The starting design is an antibody Fv directed at AcpK, a bacterial acyl carrier protein of polyketide biosynthesis. All structures and binding effects described here are computed, not measured.

Target sequence: MKREEILPLIHEAIVEVLPELDGHDFQETDSLDALGANSMDRAEIVMIVLEAMNLEIPLVDTFGPQNLGELARHLADKTAVAR

Starting design: VH: QVQLVQSGAEVKKPGSSVKVSCKASGYTFKTYSLHWVRQAPGQGLEWIGYILPKYGYAEYNQKFKDKATITADESTNTAYMELSSLRSEDTAVYYCARRRGGLGYWGQGTLVTVSS VL: DIQMTQSPSTLSASVGDRVTITCSASSSVSYIHWYQQKPGKAPKLLIYTTDKLQSGVPARFSGSGSGTEFTLTISSLQPDDFATYYCHQTRRLPWTFGQGTKVEVK

A model of the two together, with the target as the first chain:
């Protein structure tokens, strides 16, 4: 799955967890913390994205990215390894 | 429709433990956090903690970290909360709840009474 | 922990009154949620994300605020609205509720 396909999944998951961001113009440089997500929100957002990607990896393997673009690239790289 | 159905009321002696269940239906149980909230008689609401059922990962309000243990069973769509070393101040109604924005879906509550 | 303080703790009102309940946070939060609770019942979400009405909640309920100061307003109090109201922050763990505001018959 490519980064460009994952970004919309991330945006949809953010709105599912933080509905106040519905209609927000997300930038790849946005961070989840700056958007108002705490650690539980982040975990839930990532869980929703992983489920939509049908990707089974430990939550700890999703740590490291500091913005939405980095998260999408990180998860895209994980689909290449999981093959 | 989302539904959370809790186990029935419990009367317990000090020093014992209790396990409250919360059976979920109407949504993908494993994908969303499930929360526990308590209300002592005549008191307000206190958040206890949550679980991510997919991973079995739970986090606790520090106040309850040595009191409560939250678990989930994906095969039965049921979350559990065990309260240990019960004392009279643990007497309360215990709610499970699911987040959608705020806590949009609540169980009916389980009264746990601790008395000698 | 973020302390949530509601004012007033108890409010006496009559049917038809405009009722305002305030909620103050000890540090800035992005938004809060409001719940209504009647005796013997689970809390019911009224307003999420400061100003968004939950499905099935009457339009006489509204919310506003930002930062540390938030309000719940009932434009014309109805008999069904005598209850206890709680504010709730979900910005930081542990999640915390206000101590509650009881709205009772004058």
């Amino acid at each position: 799955m490519k980064r460009e396909e994952i970004l919309p999944l991330i945006h949809e998951a953010i709105v599912e967890v933080l509905p106040e961001l519905d209609g927000h113009d997300f930038q790849e440089t946005d961070s989840l913390d700056a958007l108002g997500a705490n650690s539980m929100d982040r975990a839930e957002i990532v869980m929703i994205v992983l489920e939509a990607m049908n990707l089974e990896i430990p939550l700890v393997d999703t740590f490291g990215p500091q913005n939405l673009g980095e998260l999408a690239r990180h998860l895209a790289d994980k689909t290449a390894v999981a093959r | 429709q989302v539904q959370l159905v809790q186990s029935g009321a419990e009367v317990k002696k000090p020093g014992s433990s209790v396990k409250v269940s919360c059976k979920a239906s109407g949504y993908t149980f494993k994908t969303y956090s499930l929360h526990w909230v308590r209300q002592a008689p005549g008191q307000g609401l206190e958040w206890i903690g949550y679980i991510l059922p997919k991973y079995g990962y739970a986090e606790y309000n520090q106040k309850f970290k040595d009191k409560a243990t939250i678990t989930a069973d994906e095969s039965t769509n049921t979350a559990y909360m065990e309260l240990s070393s019960l004392r009279s101040e643990d007497t309360a109604v215990y709610y499970c709840a699911r987040r959608r924005g705020g806590l949009g879906y609540w169980g009916q509550g389980t009264l746990v009474t601790v008395s000698s | 922990d973020i302390q949530m303080t509601q004012s007033p703790s108890t409010l006496s009102a009559s049917v038809g009154d405009r009722v305002t309940i305030t909620c103050s946070a000890s540090s800035s939060v992005s938004y809060i949620h409001w719940y209504q609770q009647k005796p013997g019942k689970a809390p019911k979400l009224l307003i999420y994300t400061t100003d968004k009405l939950q499905s099935g909640v009457p339009a006489r309920f509204s919310g506003s605020g930002s930062g540390t100061e938030f309000t719940l307003t009932i434009s014309s109090l109805q008999p069904d609205d005598f209850a206890t109201y709680y504010c709730h922050q979900t910005r930081r763990l542990p999640w915390t509720f206000g101590q509650g505001t009881k709205v009772e018959v004058k």

Numbering is sequential along each chain. Heavy-chain K30, S33 and R99 make polar contacts with target E51, E44 and D41, while heavy-chain Y32 rests on target I48, and L52 and Y55 cover target M47. Target M40 lies against heavy-chain H35 and Y50 and light-chain L93 and W95. The light chain also meets target P19, E20, G36 and N38. Each candidate is made from, and compared with, the best design so far, called the reference.

## Candidate 1

The heavy-chain S33R variant is predicted to bind less tightly than the reference. In CDR-H1, the small serine hydrogen-bonds to target E44. Arginine offers a complementary charge but may be too bulky here, although the variant cannot be placed reliably enough to tell.

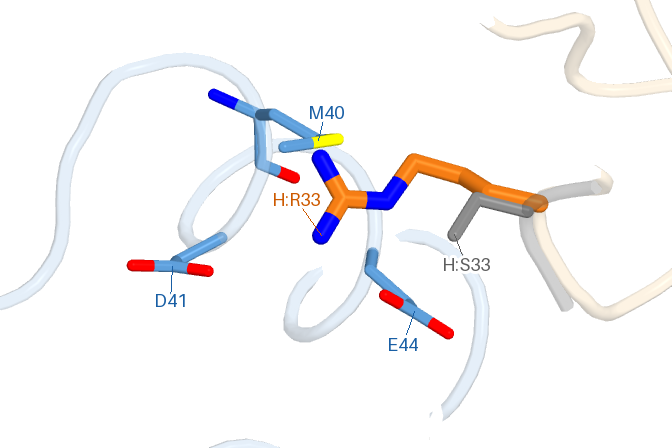
Heavy-chain S33R, laid onto the earlier design's pose near target M40, D41 and E44, with the old side chain gray, the new one orange and target residues blue. The close-ups each come from a single predicted structure, whose polar contacts are dashed; a bond that most other predictions lack is treated as absent in the text.

## Candidate 2

With heavy-chain L52S, predicted binding is far looser. The CDR-H2 leucine lies against target M47, and a small, polar serine probably cannot replace that hydrophobic contact. The variant's position on the target is uncertain.

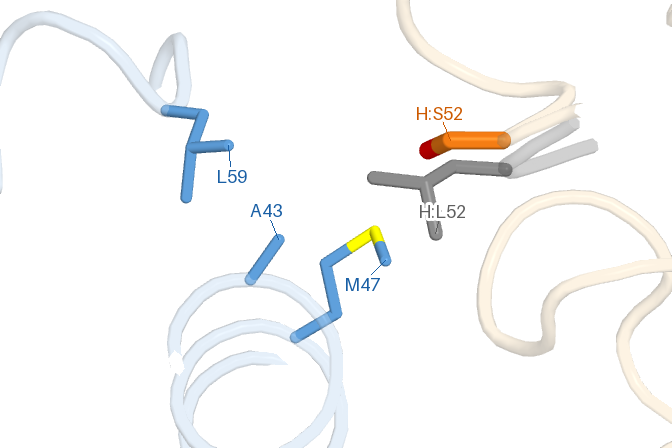
Heavy-chain L52S beside target A43, M47 and L59.

## Candidate 3

Heavy-chain L52Q and light-chain Y48D together compromise predicted affinity. The leucine covers target M47, and the framework tyrosine covers target P19. Both nonpolar contacts are offered polar replacements, but no dependable binding geometry emerges and neither change can be singled out.

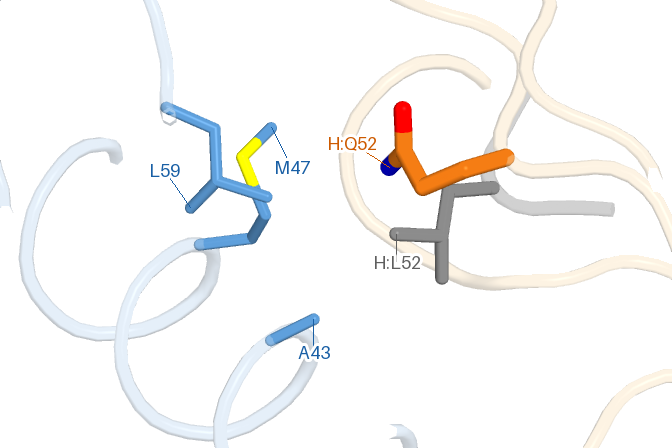
Heavy-chain L52Q beside target A43, M47 and L59.

## Candidate 4

Following heavy-chain K54N and R98T, the target is expected to be bound worse. K54 in CDR-H2 only grazes target M47, E51 and L55, as R98 in CDR-H3 does target E16. Losing positive charge near an acidic surface may matter, but these faint contacts and an unresolved binding mode leave the cause open.

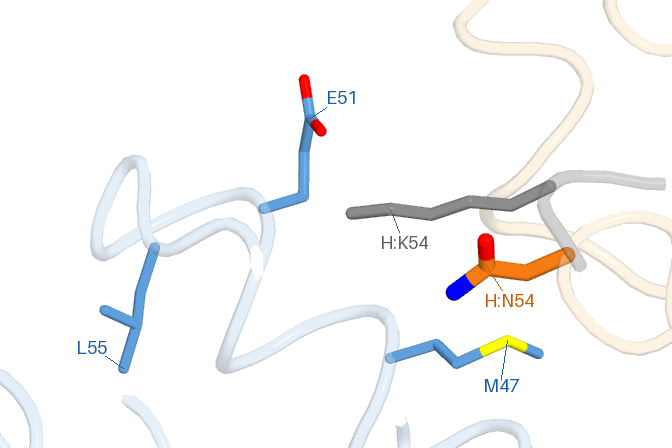
Heavy-chain K54N near target M47, E51 and L55.

## Candidate 5

The variant with heavy-chain T31S and Y32R is predicted to bind far more tightly. In CDR-H1, S31 rests against target E51 and hydrogen-bonds to it, where threonine made only glancing contact. R32 keeps the tyrosine's contact with target I48 and adds salt bridges to target E16 and E51.

Arginine plausibly suits this spot because its long stem can cover a hydrophobic residue while its charged tip reaches nearby carboxylates. The changes share the credit, and both enter the reference.

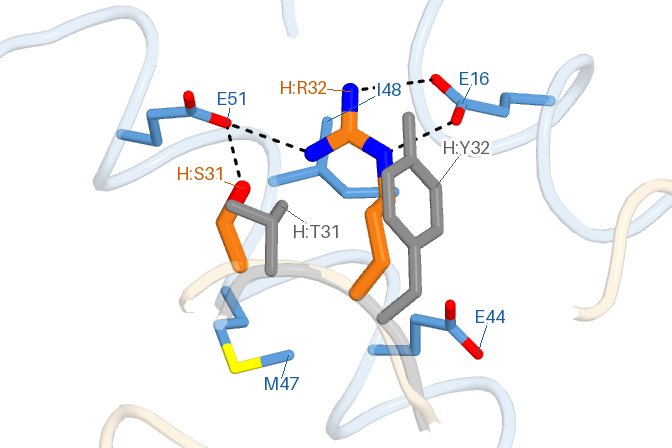
Heavy-chain Y32R and T31S with target E16, E44, M47, I48 and E51.

## Candidate 6

With heavy-chain K30R and L34I, modelled binding is about the same. In the current reference, K30 merely brushes target M47 and E56. Arginine forms salt bridges to target E51 and E56, as heavy-chain K54 now does too, while position 34 makes no lasting contact with either side chain. The added bridges bring no evident gain, and neither change is kept.

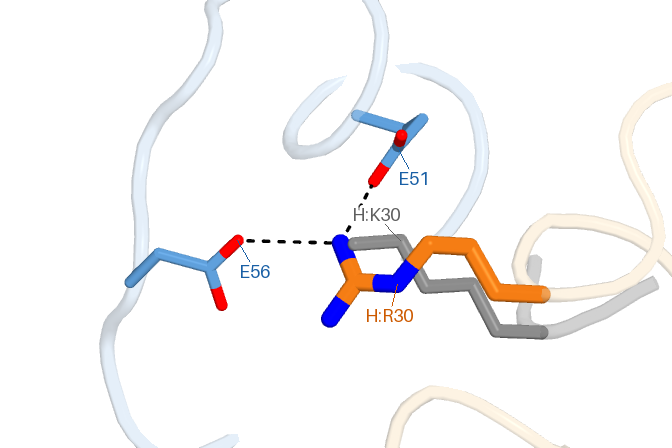
Heavy-chain K30R with target E51 and E56.

## Candidate 7

Combining heavy-chain T28H and Y55I with light-chain R91N lowers predicted affinity. H28 stays against target E51 but loses the threonine's hydrogen bond. I55 retains contact with target L59, giving up M47, P58 and the hydrogen bond to the I57 backbone. In CDR-L3, N91 loses the arginine's bonds to target G36 and N38. Heavy-chain S31 gains contact with target M47, but the scattered losses apparently outweigh it.

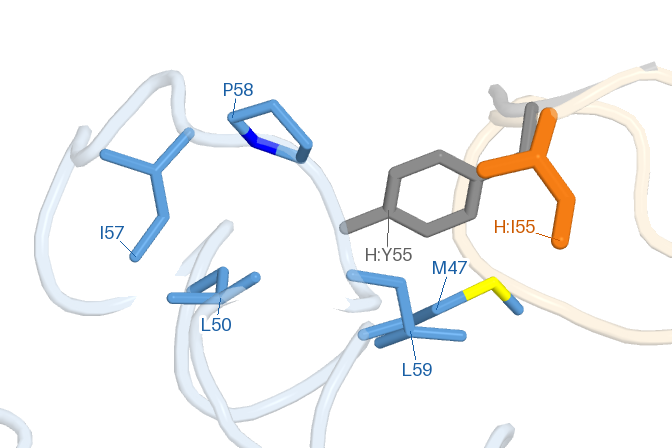
Heavy-chain Y55I near target M47, L50, I57, P58 and L59.

## Candidate 8

Following heavy-chain K30R and K54R and light-chain Y31S, the target is expected to be bound better. R30 again bridges to target E51 and E56. R54 keeps the lysine's contact with target M47, extends to L50, pairs with E51 and E56, and hydrogen-bonds to the L55 backbone.

In CDR-L1, S31 gives up the tyrosine's contact with target E20, which gains a hydrogen bond from light-chain T49 and contact with light-chain K52. Heavy-chain R100 also pairs with target E16. The benefit may arise at either end of the interface, and all three changes are carried forward.

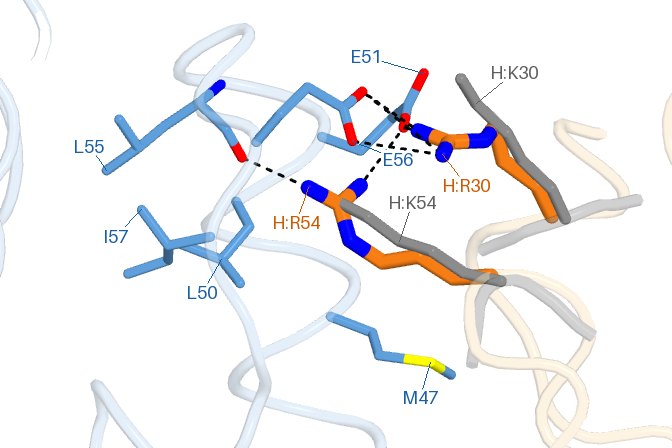
Heavy-chain K54R and K30R with target M47, L50, E51, L55 and E56.

## Candidate 9

The light-chain L93M variant is predicted to bind about as tightly as the reference. Methionine lies against target M40 just as leucine does, suggesting that either hydrophobic side chain serves this CDR-L3 position. Heavy-chain G101 gains a backbone hydrogen bond to target V17 without evident benefit, and L93 stays.

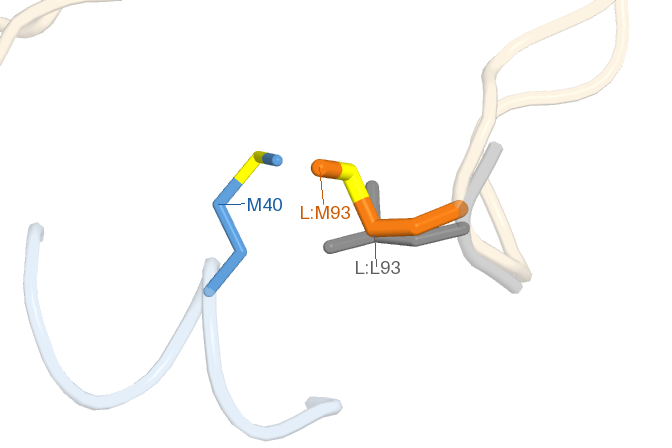
Light-chain L93M against target M40.

## Candidate 10

With heavy-chain R98A and R99Y, predicted binding is looser. A98 loses a marginal contact with target E16. Y99 forfeits the salt bridge to target D41 and only skims V17 and E44, while light-chain L93 loses contact with target M40. Removing positive charge from CDR-H3 is a plausible cause, though the changes are not separated.

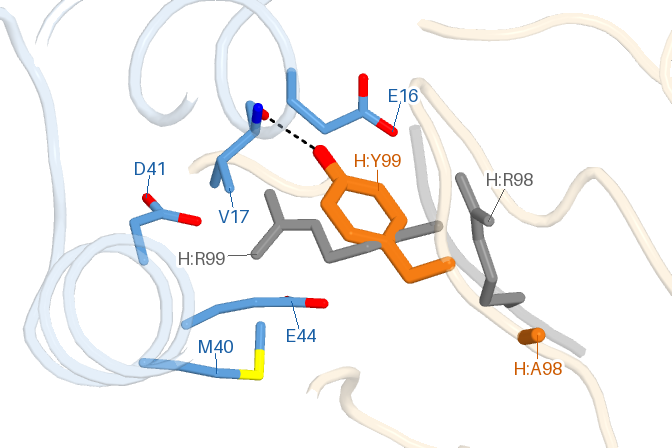
Heavy-chain R99Y and R98A near target E16, V17, D41 and E44.

## Candidate 11

Heavy-chain L52V with light-chain T90S and R91Q sharply reduces predicted affinity. V52 still meets target M47, and both light-chain positions keep their backbone hydrogen bonds to target N38. Q91, however, lacks the arginine's salt bridge to target D41 and its bond to the G36 backbone. That is the clearest loss, although the shorter valine may also contribute.

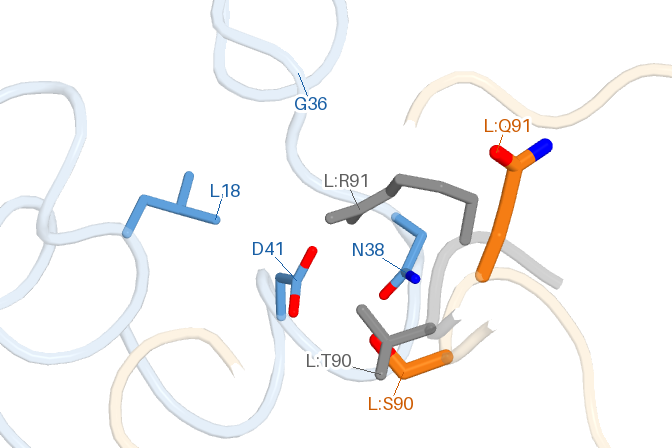
Light-chain R91Q and T90S near target L18, G36, N38 and D41.

## Candidate 12

Following heavy-chain R32M and G101D and light-chain T49R, the target is expected to be bound far worse. M32 preserves contact with target I48 but cannot form the salt bridge to E16. D101 presses on target P19, bringing negative charge close to an acidic stretch.

In CDR-L2, R49 touches target E20 without the threonine's hydrogen bond, and light-chain Y48 and K52 lose their contacts with target P19 and E20. Poorer charge matching and crowding may both be involved.

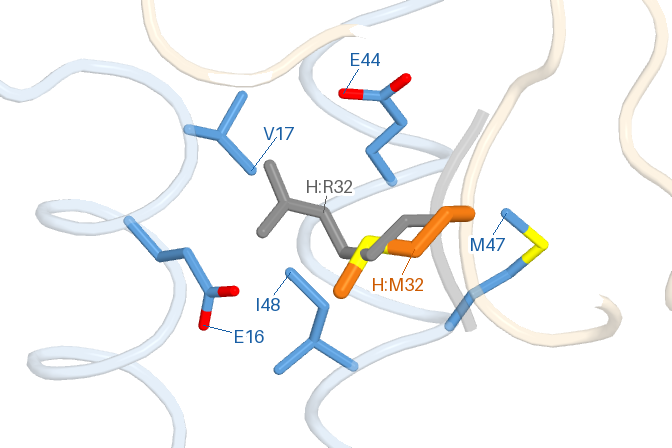
Heavy-chain R32M near target E16, E44, M47 and I48.

## Candidate 13

The heavy-chain R54S variant is predicted to bind about as tightly as the reference. Serine gives up the arginine's bonds to target E51, L55 and E56 and its contact with L50, and scarcely reaches M47. Heavy-chain R30 and R100 also lose bridges to target E56 and E16.

New contacts, including heavy-chain S31 with target M47 and G101 with V17, may compensate. R54 is retained, but its many interactions appear dispensable.

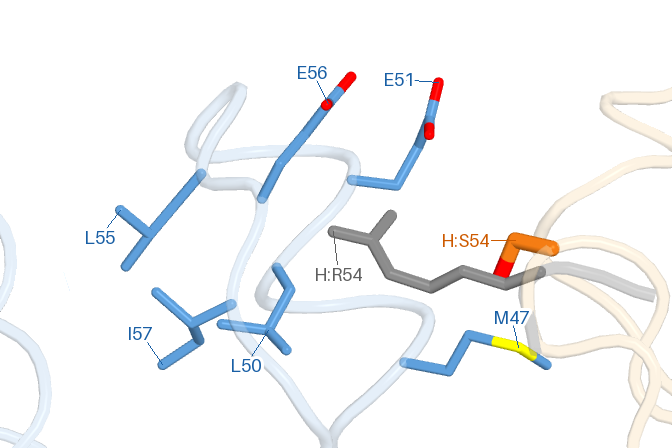
Heavy-chain R54S near target M47, L50, E51, L55 and E56.

## Candidate 14

With heavy-chain R54V and light-chain Y48F and T49F, modelled binding is far looser. The variant has no trustworthy placement, so its contacts are unknown. Because serine is tolerated at heavy-chain 54, losing that arginine is unlikely to be the whole explanation. Valine may fit poorly, or the phenylalanines may disturb the contacts of Y48 with target P19 and T49 with E20, whose hydrogen bond requires the threonine hydroxyl.

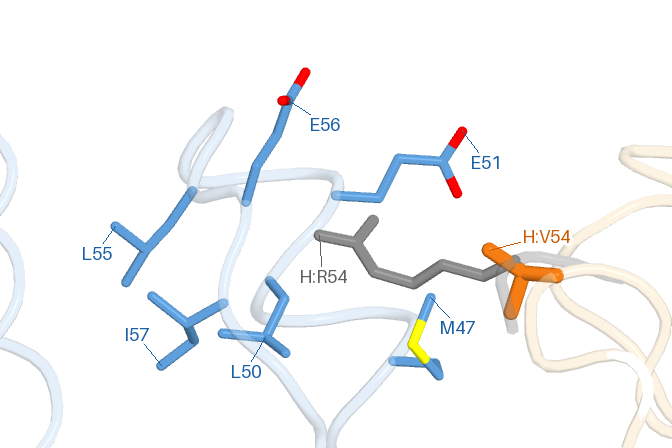
Heavy-chain R54V near target M47, L50, E51, L55 and E56.

## Candidate 15

Heavy-chain R30G and R99Y together cause a large fall in predicted affinity. Glycine loses the bridges to target E51 and E56, and Y99 replaces the salt bridge to target D41 with a hydrogen bond. Heavy-chain R54 also loses contact with target M47, L50 and L55. New hydrogen bonds from heavy-chain S31 and R100 apparently do not compensate. Both candidates containing R99Y fare worse, though neither tests it alone.

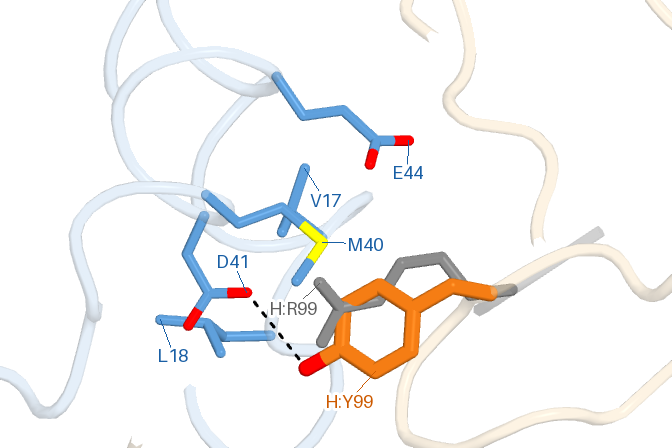
Heavy-chain R99Y near target V17, M40, D41 and E44.

## Candidate 16

Following heavy-chain Y55H, the target is expected to be bound about as well as before. Histidine relinquishes the tyrosine's contacts with target M47, P58 and L59 and its bond to the I57 backbone, only brushing E56 and I57. Heavy-chain L52 gains contact with target A43 and E44, perhaps offsetting this. Y55 stays, but this result cautions against blaming candidate 7 on its loss alone.

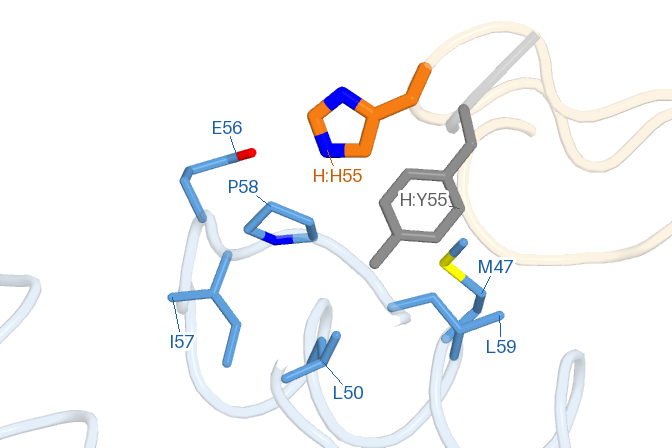
Heavy-chain Y55H near target M47, E56, I57, P58 and L59.

## Candidate 17

The light-chain T90D variant is predicted to bind more tightly than the reference. Both threonine and aspartate hydrogen-bond to target N38 through their backbone, and the only new contact is between light-chain Y48 and target E20. These contacts do not readily explain the gain, which may be indirect. D90 enters the reference.

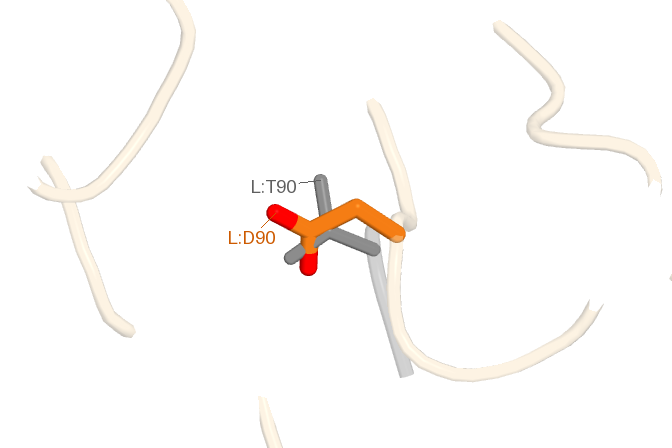
Light-chain T90D, with no target residue close enough to be drawn.

## Candidate 18

With heavy-chain T28S and S33R, predicted binding is looser. S28 retains little of the threonine's contact with target E51. R33 forms a salt bridge to target E44 and reaches M40, but heavy-chain H35 loses contact with M40, and light-chain D90 and R91 lose bonds to target N38 and G36. Together with candidate 1, this suggests that arginine crowds the interface despite its favorable charge. Neither change is kept.

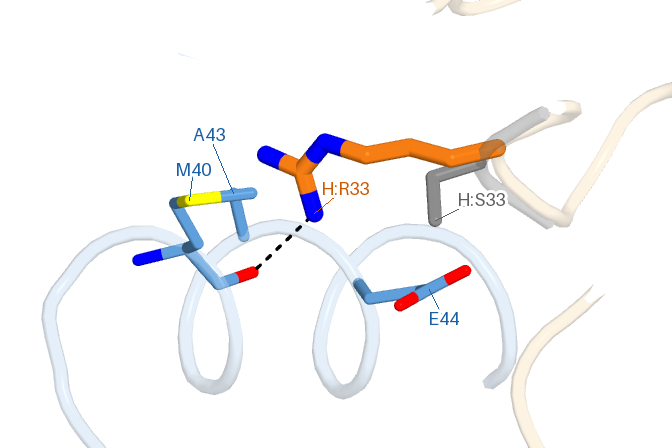
Heavy-chain S33R with target M40, A43 and E44.

## Final design and target preferences

Candidate 17 is the best design overall and is predicted to bind far better than the start, with a confidently modelled interface. It carries heavy-chain K30R, T31S, Y32R and K54R, and light-chain Y31S and T90D.

Final design: VH: QVQLVQSGAEVKKPGSSVKVSCKASGYTFRSRSLHWVRQAPGQGLEWIGYILPRYGYAEYNQKFKDKATITADESTNTAYMELSSLRSEDTAVYYCARRRGGLGYWGQGTLVTVSS VL: DIQMTQSPSTLSASVGDRVTITCSASSSVSSIHWYQQKPGKAPKLLIYTTDKLQSGVPARFSGSGSGTEFTLTISSLQPDDFATYYCHQDRRLPWTFGQGTKVEVK

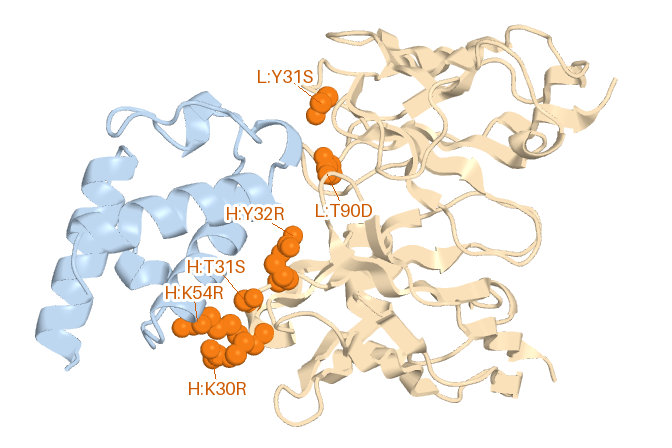
The final complex, with the target pale blue, the binder pale orange and side chains that differ from the start as orange spheres.

The predictions favor positive charge placed within reach of the target's acidic residues. Heavy-chain R32, introduced with S31 in the largest gain, ends up bridging target E16 and E44 while covering I48. Heavy-chain R99 and light-chain R91 pair with target D41, heavy-chain R98 and R100 with E16, and heavy-chain R30 with E51 and E56.

They also favor hydrophobic cover, with heavy-chain L52 on target M47, heavy-chain H35 and Y50 and light-chain W95 around M40, and light-chain Y48 on P19. Small hydroxyl side chains suit heavy-chain 33, facing target E44, and light-chain 49, facing E20. Aspartate is preferred to threonine at light-chain 90, for unclear reasons. Heavy-chain 54 tolerates serine, heavy-chain 55 histidine and light-chain 93 methionine.

The clearest changes to avoid are arginine at heavy-chain 33 and serine at heavy-chain 52. Removing arginine from heavy-chain 32 or 99 or light-chain 91 is also disfavored, although only tested in combinations. An extra salt bridge does not by itself improve predicted binding, and appears least useful when it displaces neighboring contacts.